Interviewer: The target is a bacterial thioredoxin-dependent peroxiredoxin: MSLHEKLSQLNAEIIAALPAESVTVMREQTQRLRESRIVASAPKTGDRLKDFHLPNHLGEMRSLAALRERGPVVVTFYRGGWCPYCNLELRAYQAVLPEIKTAGATLVAITPELPDASLTTSEKNELEFEILTDAHADYTRKLGLVFTLPEPLRPIYQGLGINLEEHNGEGQFDLPLAATFVVDIDGAIASAFVDADYTSRAEPTDVVEVLQSLVKQNA

The starting nanobody, numbered sequentially along its chain: QVQLVESGGGLVQAGDSLRLACAASGISLSTATVGWFRQAPGKEREYIARIYAGGDETYYADSVKGRYTISRDNAKNTAYLQMNSLKPEDTANYYCAAARFEKDDGVYEFKIYWGQGTQVTVSS

Predicted complex (target, then binder):
């Protein structure tokens, strides 16, 4: 079953379990984000992805420039371990991590979650790739991929037991769009996925296919 | 450890009423959305009624609206489906399910727990 099929099934199950009023608000806020045209100004295939300097859970700094010295880099943005769609996505990337490595690439995930929260996400999902903390979503904002959790959604999140400030820090309600980039060794984006719909994610097997095409081009 | 057990099924005549019960252990039904599903032989499972977590709000499929009523007794940790004006086409295996978000050290999973089902047969 593809990640898309798993996400669609999960979404149908969640929607069926939530009151209609809550579902309406959630859909309205996704539609408002779509209409804001935030995706239209996102990084695209052929652009250079801006460099980052972000810590892993041990406080060790990672940069896109340094990672590109070893091969292509898959950069995927996720909201947090509180998001069941994100957990499905991260496990799906773990399942194809051997193929990513065989293609000579490095996978990193970027999140506004604080290091303790991202470590828990890594451990519970049994991840073998690094998660980098983008405190306050500063790097993600430079890419134009940030939105602030709308006020109408905050009581709904509270009712689900989600406390964003525990995950991201006091006063932090900024979240990334669903986004995944394949960055070649020269820094150019070979493939870009960006979506305003938080239930939609890039298919990891499609990412592997892009990486395999890059290997053939460079051979 | 979570178990849902349906009861109250049986053979009845068209026009009769039945009350199904779904008794839960290992989970508090007050924290879950409880649903009733039915599956007739050779057909796909149909989601027919639900009562949402934390309140009294309900939903019914058009096929049963006005004839079926879902309720929950939190003190007994039991959900009920009152089925009135039964028709032969209501013949099916009836399942309850409980769905909720579960937090494990800040990682959230959406879980659905299923009962084993109880048979309802409506003869003409």

Designer: Every structure and binding outcome here is a prediction, with no measured affinities behind it.

Interviewer: Does Glu109→Phe, in CDR3, make the binder stickier?

Designer: No, it's predicted to be about equally sticky. Glu109 forms a salt bridge with the target's Arg91, whereas the ring rests against Arg91 and Asn87. The new packing seems to offset the lost charge pair. The starting design remains our template.

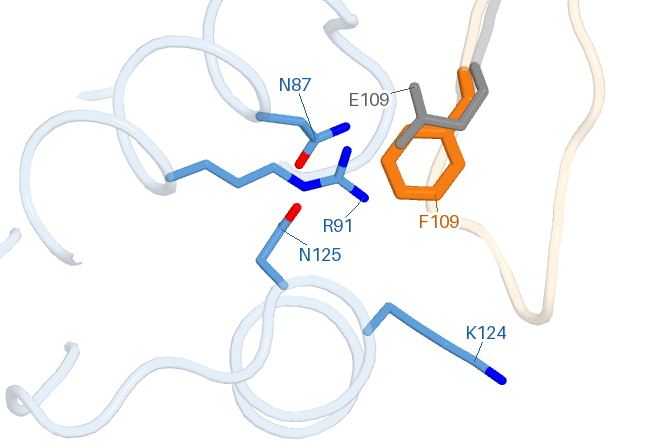
Glu109→Phe near the target's Asn87 and Arg91, with the old side chain gray, the new one orange and target residues blue. The close-ups each come from a single predicted structure, whose polar contacts are dashed; the text counts only contacts that most of the models share.

Interviewer: Is Arg50→Leu, in CDR2, an upgrade or a downgrade?

Designer: A large predicted downgrade. Arg50 lies against the target's Ala16 and hydrogen-bonds to its backbone. With leucine, no reliable bound arrangement emerges, perhaps because it is shorter and cannot donate that bond. Arginine stays.

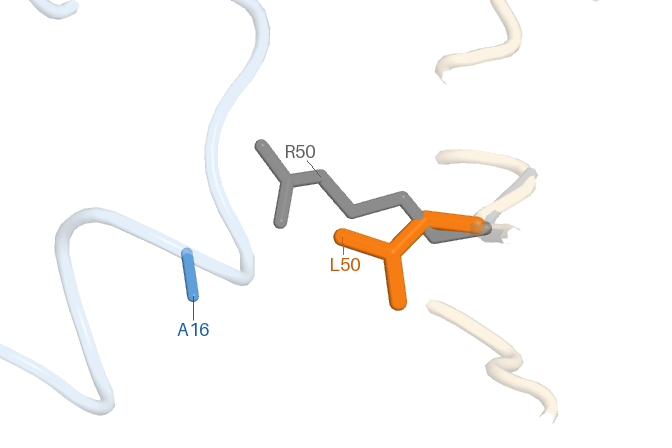
Arg50→Leu laid onto the earlier design's pose, beside the target's Ala16.

Interviewer: How does Tyr52→Ala, also in CDR2, affect the bound state?

Designer: The modelled complex is strongly destabilised. Tyr52 covers the target's Ala17, Leu18 and Pro19, where a helix runs into a loop. A methyl group presumably leaves that nonpolar patch bare, and the binder's placement becomes uncertain. We keep tyrosine.

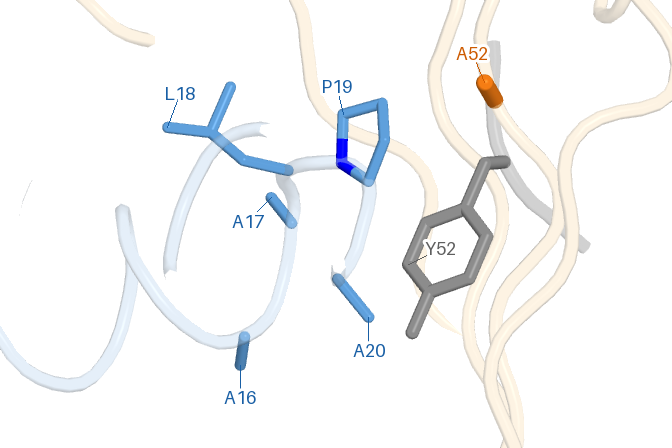
Tyr52→Ala with the target's Ala17, Leu18 and Pro19.

Interviewer: What happens to binding with Tyr52→Leu?

Designer: It likely drops sharply. Of the tyrosine's three partners, leucine reaches only Pro19, and the binder's framework Tyr47 loses touch with the target's Ala16. Being hydrophobic apparently isn't enough here, so the template stands.

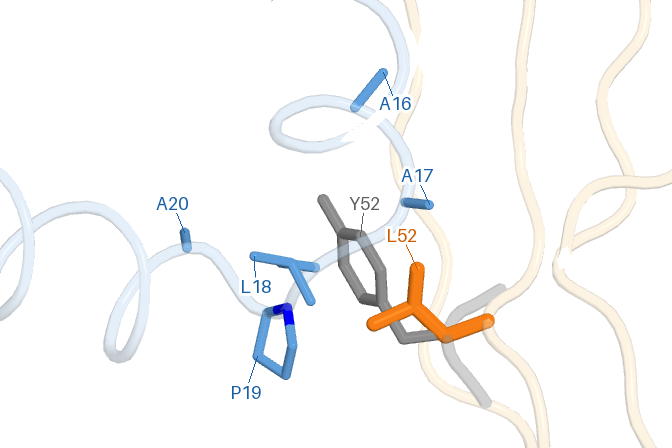
Tyr52→Leu beside the target's stretch from Ala16 to Ala20.

Interviewer: Say we put Phe101→Met into CDR3. Gain, loss or no real change?

Designer: A predicted gain. Phe101 touches the target's Ile14, Pro84 and Leu160, while methionine keeps only Pro84, so the contacts don't explain it. A flexible chain may simply fit more easily than a rigid ring. Met101 joins the template.

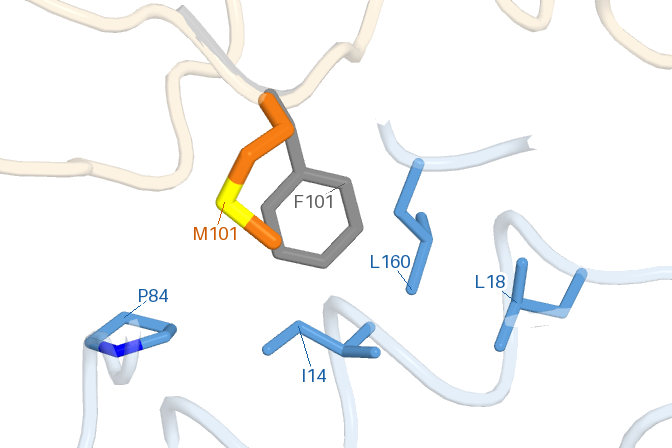
Phe101→Met among the target's Ile14, Pro84 and Leu160.

Interviewer: Phe110→Trp, in CDR3, would impair recognition of the target. True?

Designer: Not true; recognition is expected to improve. Both rings sit against Leu10, Glu13, Ile14 and Ala17, along one face of a target helix. The larger indole probably covers that mostly nonpolar surface more fully. Trp110 is carried forward.

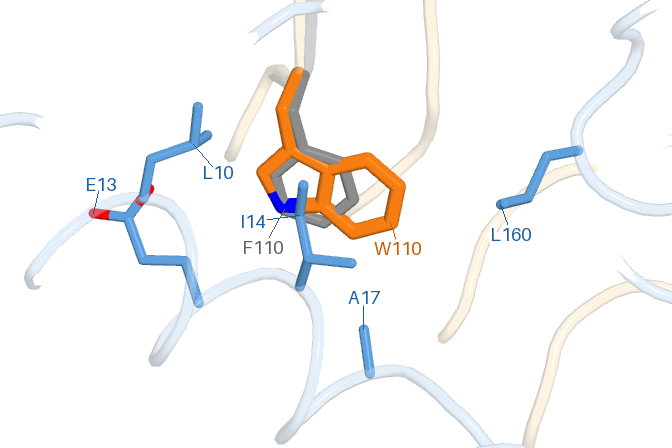
Phe110→Trp against the target's Leu10, Glu13, Ile14 and Ala17.

Interviewer: Does Thr33→Phe, in CDR1, give a stickier binder?

Designer: No, a much less sticky one, by prediction. Thr33 nestles against the target's Ala17 and hydrogen-bonds to its backbone. The variant finds no dependable pose. Phenylalanine lacks the hydroxyl and may also be too bulky, so threonine remains.

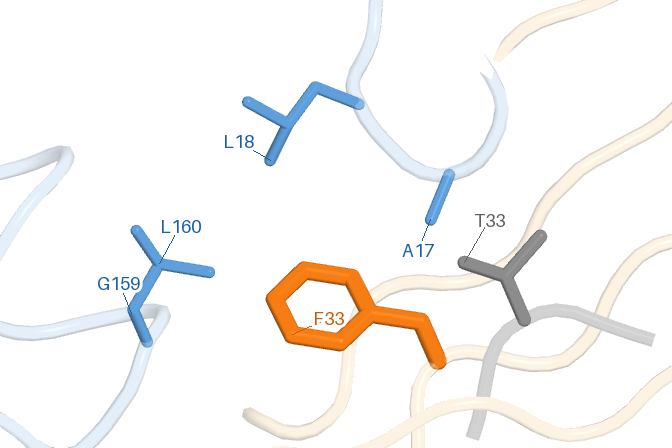
Thr33→Phe near the target's Ala17, Leu18 and Leu160.

Interviewer: Is Tyr108→Phe, in CDR3, a step up or down?

Designer: Neither; it's a sideways move in predicted binding. Either residue contacts the target's Trp82, Gly161 and Ile162, and hydrogen-bonds through its own backbone to Gly81 and Asn87. Removing the hydroxyl costs a bond to Gly161's backbone, while the binder's Val107 picks up the target's Thr121. Ring and backbone appear to do most of the work. Tyr108 stays.

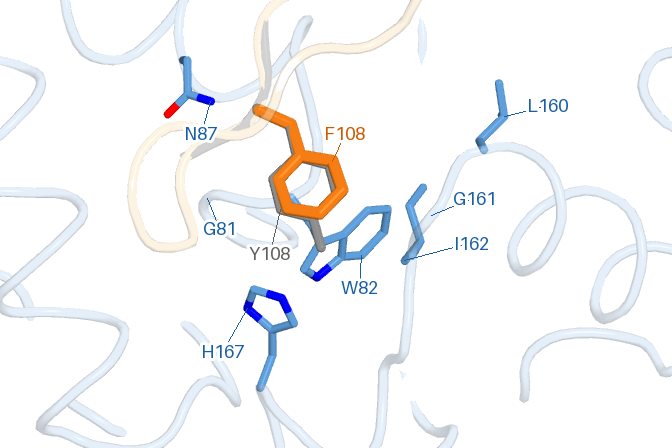
Tyr108→Phe with the target's Gly81, Trp82, Asn87, Gly161 and Ile162.

Interviewer: How would you characterise the impact of Lys103→Arg, in CDR3?

Designer: The modelled bound state is essentially unaltered. In this template, Lys103 lies against the target's Gly161 and hydrogen-bonds to its backbone. Arginine gives that up and only grazes Glu166, which suggests the Gly161 contact matters little. We keep lysine.

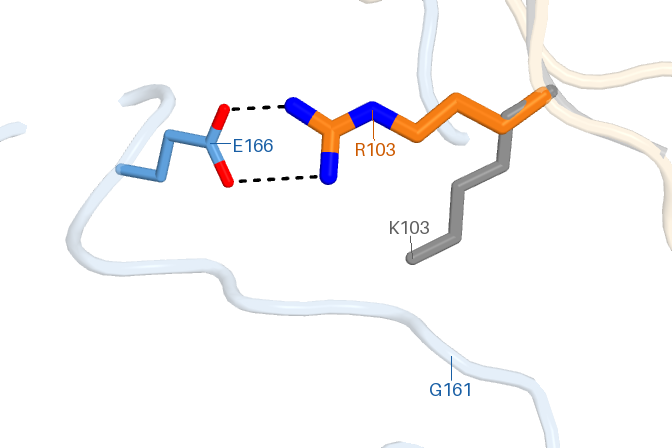
Lys103→Arg near the target's Gly161 and Glu166.

Interviewer: What does Gly106→Lys, in the same loop, do to binding?

Designer: It likely goes up. Glycine offers a backbone hydrogen bond to the target's Trp82. Lysine instead stretches along Ala117, Thr120 and His167 and bonds to the backbone of Glu166. The binder's Val107 also gains Thr121, and Tyr108 trades its packing against Gly161 for packing and a hydrogen bond with His167. The long chain plausibly fills unused space and settles its neighbours. Lys106 enters the template.

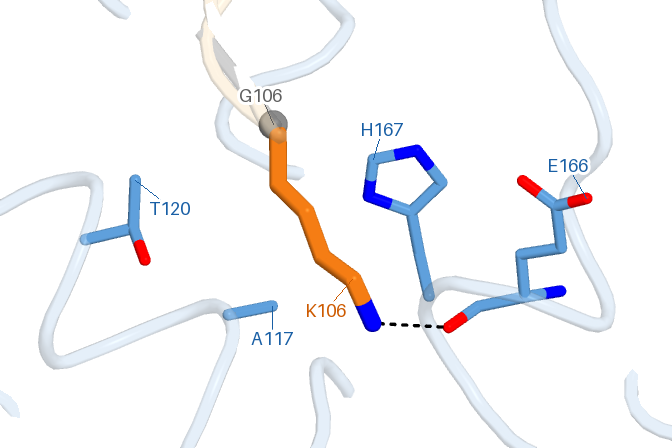
Gly106→Lys with the target's Ala117, Thr120, Glu166 and His167.

Interviewer: Suppose we introduce Tyr52→Met. Gain, loss or no real change?

Designer: A predicted loss, although methionine still reaches the target's Ala17, Leu18 and Pro19. Around it, the binder's Tyr59 gains Pro19 and Ala20, while Tyr47 lets go of Ala16 and Glu57 of Pro19. That reshuffling hints that a flat ring seats this region better than a flexible chain. The mutation is dropped.

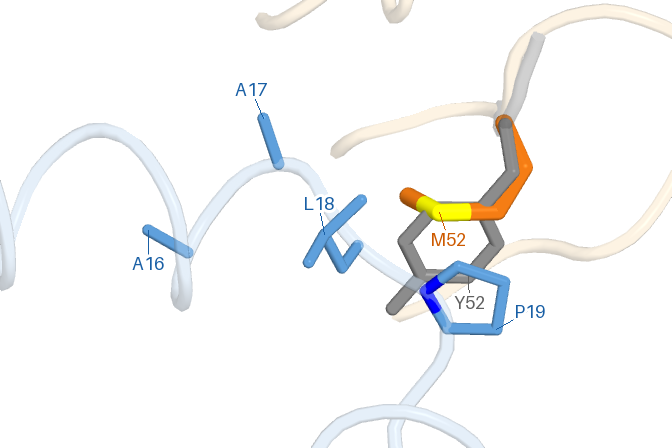
Tyr52→Met beside the target's Ala16, Ala17, Leu18 and Pro19.

Interviewer: Ile112→Phe, in CDR3, would impair recognition. True?

Designer: True, recognition is predicted to suffer. Ile112 leans on the target's Glu13, and phenylalanine makes no lasting contact with the target. The compact, branched chain probably fits where a ring cannot, so isoleucine stays.

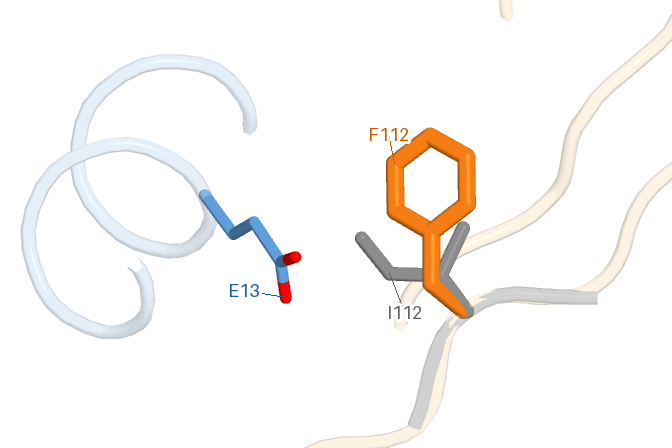
Ile112→Phe near the target's Glu13.

Interviewer: Does Tyr52→Thr make the binder stickier?

Designer: No, it's computed to be less sticky. Threonine retains only the target's Pro19. The binder's Tyr47 and Arg50 gain hydrogen bonds to the backbone of Ala16 and Leu18, respectively, and Tyr108 loses His167 but regains its packing against Gly161. The added bonds apparently can't replace the ring's coverage. Tyr52 remains.

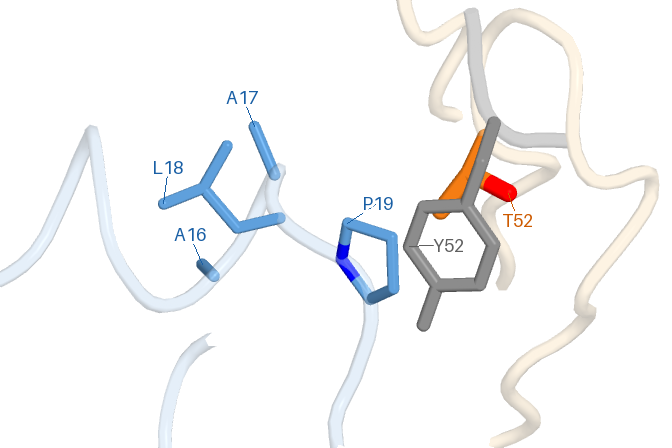
Tyr52→Thr with the target's Ala16, Ala17, Leu18 and Pro19.

Interviewer: On the current template, is Glu109→Phe an upgrade or a downgrade?

Designer: Neither, according to the prediction. The salt bridge to the target's Arg91 again gives way to packing against Asn87 and Arg91. This time the binder's Lys106 also loses Thr120, and Tyr108 its hydrogen bond to Gly161. The position seems to accept either chemistry, and we keep glutamate.

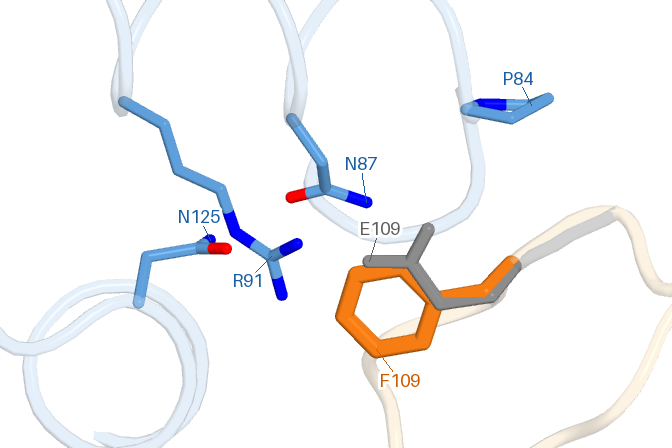
Glu109→Phe near the target's Pro84, Asn87, Arg91 and Asn125.

Interviewer: How does the bound state respond to Asp104→Asn, in CDR3?

Designer: It's about as stable in the model. Asp104 forms a salt bridge with the target's Lys124. Asparagine, similar in shape but neutral, stays against that lysine and hydrogen-bonds to it, so the charge looks dispensable. The template is unchanged.

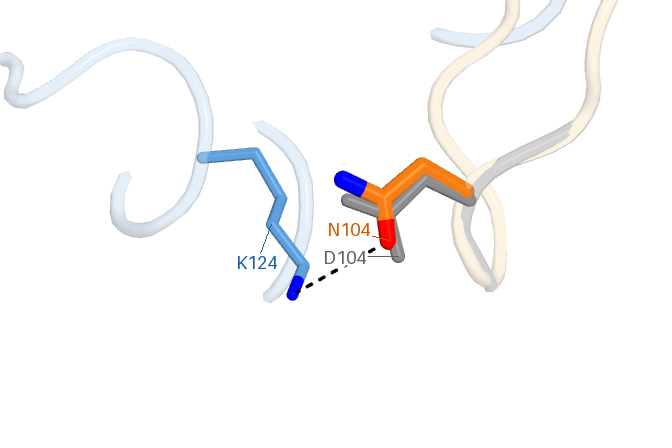
Asp104→Asn beside the target's Lys124.

Interviewer: What happens to binding in the Trp110→Leu variant?

Designer: It likely falls a long way. Leucine still meets the target's Leu10, Glu13 and Ile14 but no longer reaches Ala17, and the binder's Tyr108 loses its hydrogen bond to His167. Together with the phenylalanine result, this suggests the helix face rewards a broad aromatic surface. Tryptophan stays.

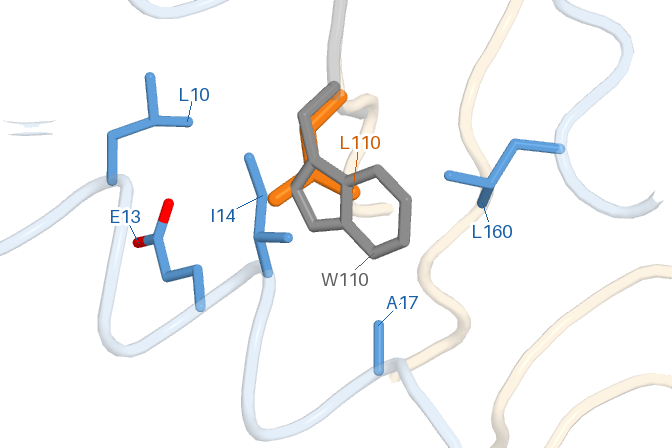
Trp110→Leu against the target's Leu10, Glu13, Ile14 and Ala17.

Interviewer: Which design comes out best overall?

Designer: The one carrying Phe101→Met, Gly106→Lys and Phe110→Trp, all in CDR3. It's predicted to bind far better than the start, with a confidently modelled interface.

Its sequence is: QVQLVESGGGLVQAGDSLRLACAASGISLSTATVGWFRQAPGKEREYIARIYAGGDETYYADSVKGRYTISRDNAKNTAYLQMNSLKPEDTANYYCAAARMEKDDKVYEWKIYWGQGTQVTVSS

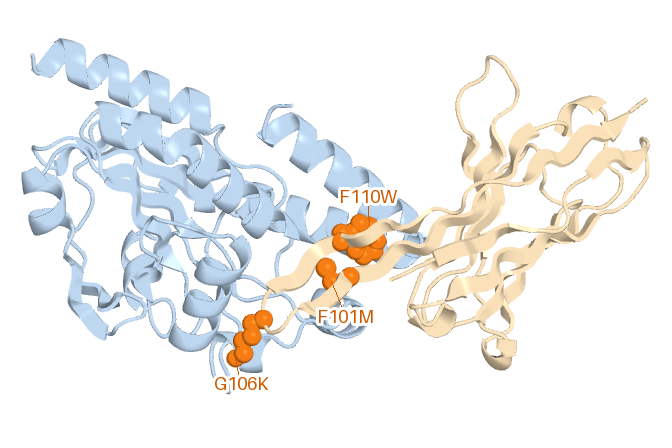
The whole final complex, with the target pale blue, the binder pale orange and side chains that differ from the start as orange spheres.

Interviewer: So what does this target want from a binder?

Designer: The predictions favor close coverage of the target's stretch from Leu10 to Pro19. That means a large aromatic at binder position 110, tyrosine at 52 and a compact, branched chain at 112. Small, polar Thr33 and long Arg50 supply hydrogen bonds to the target's backbone there.

Elsewhere, they favor flexible methionine at 101 against the target's Pro84, and lysine at 106 reaching Thr120, Glu166 and His167. An aromatic at 108 sits among Trp82 and Ile162, with its hydroxyl apparently optional, though that comparison predates Lys106. Binder positions 103, 104 and 109 tolerate the substitutions tried, so their individual charge pairs seem less important than fit.

The changes to avoid, on these predictions, are replacing the rings at 52 or 110 with nonaromatic chains, putting phenylalanine at 33 or 112, and swapping Arg50 for leucine.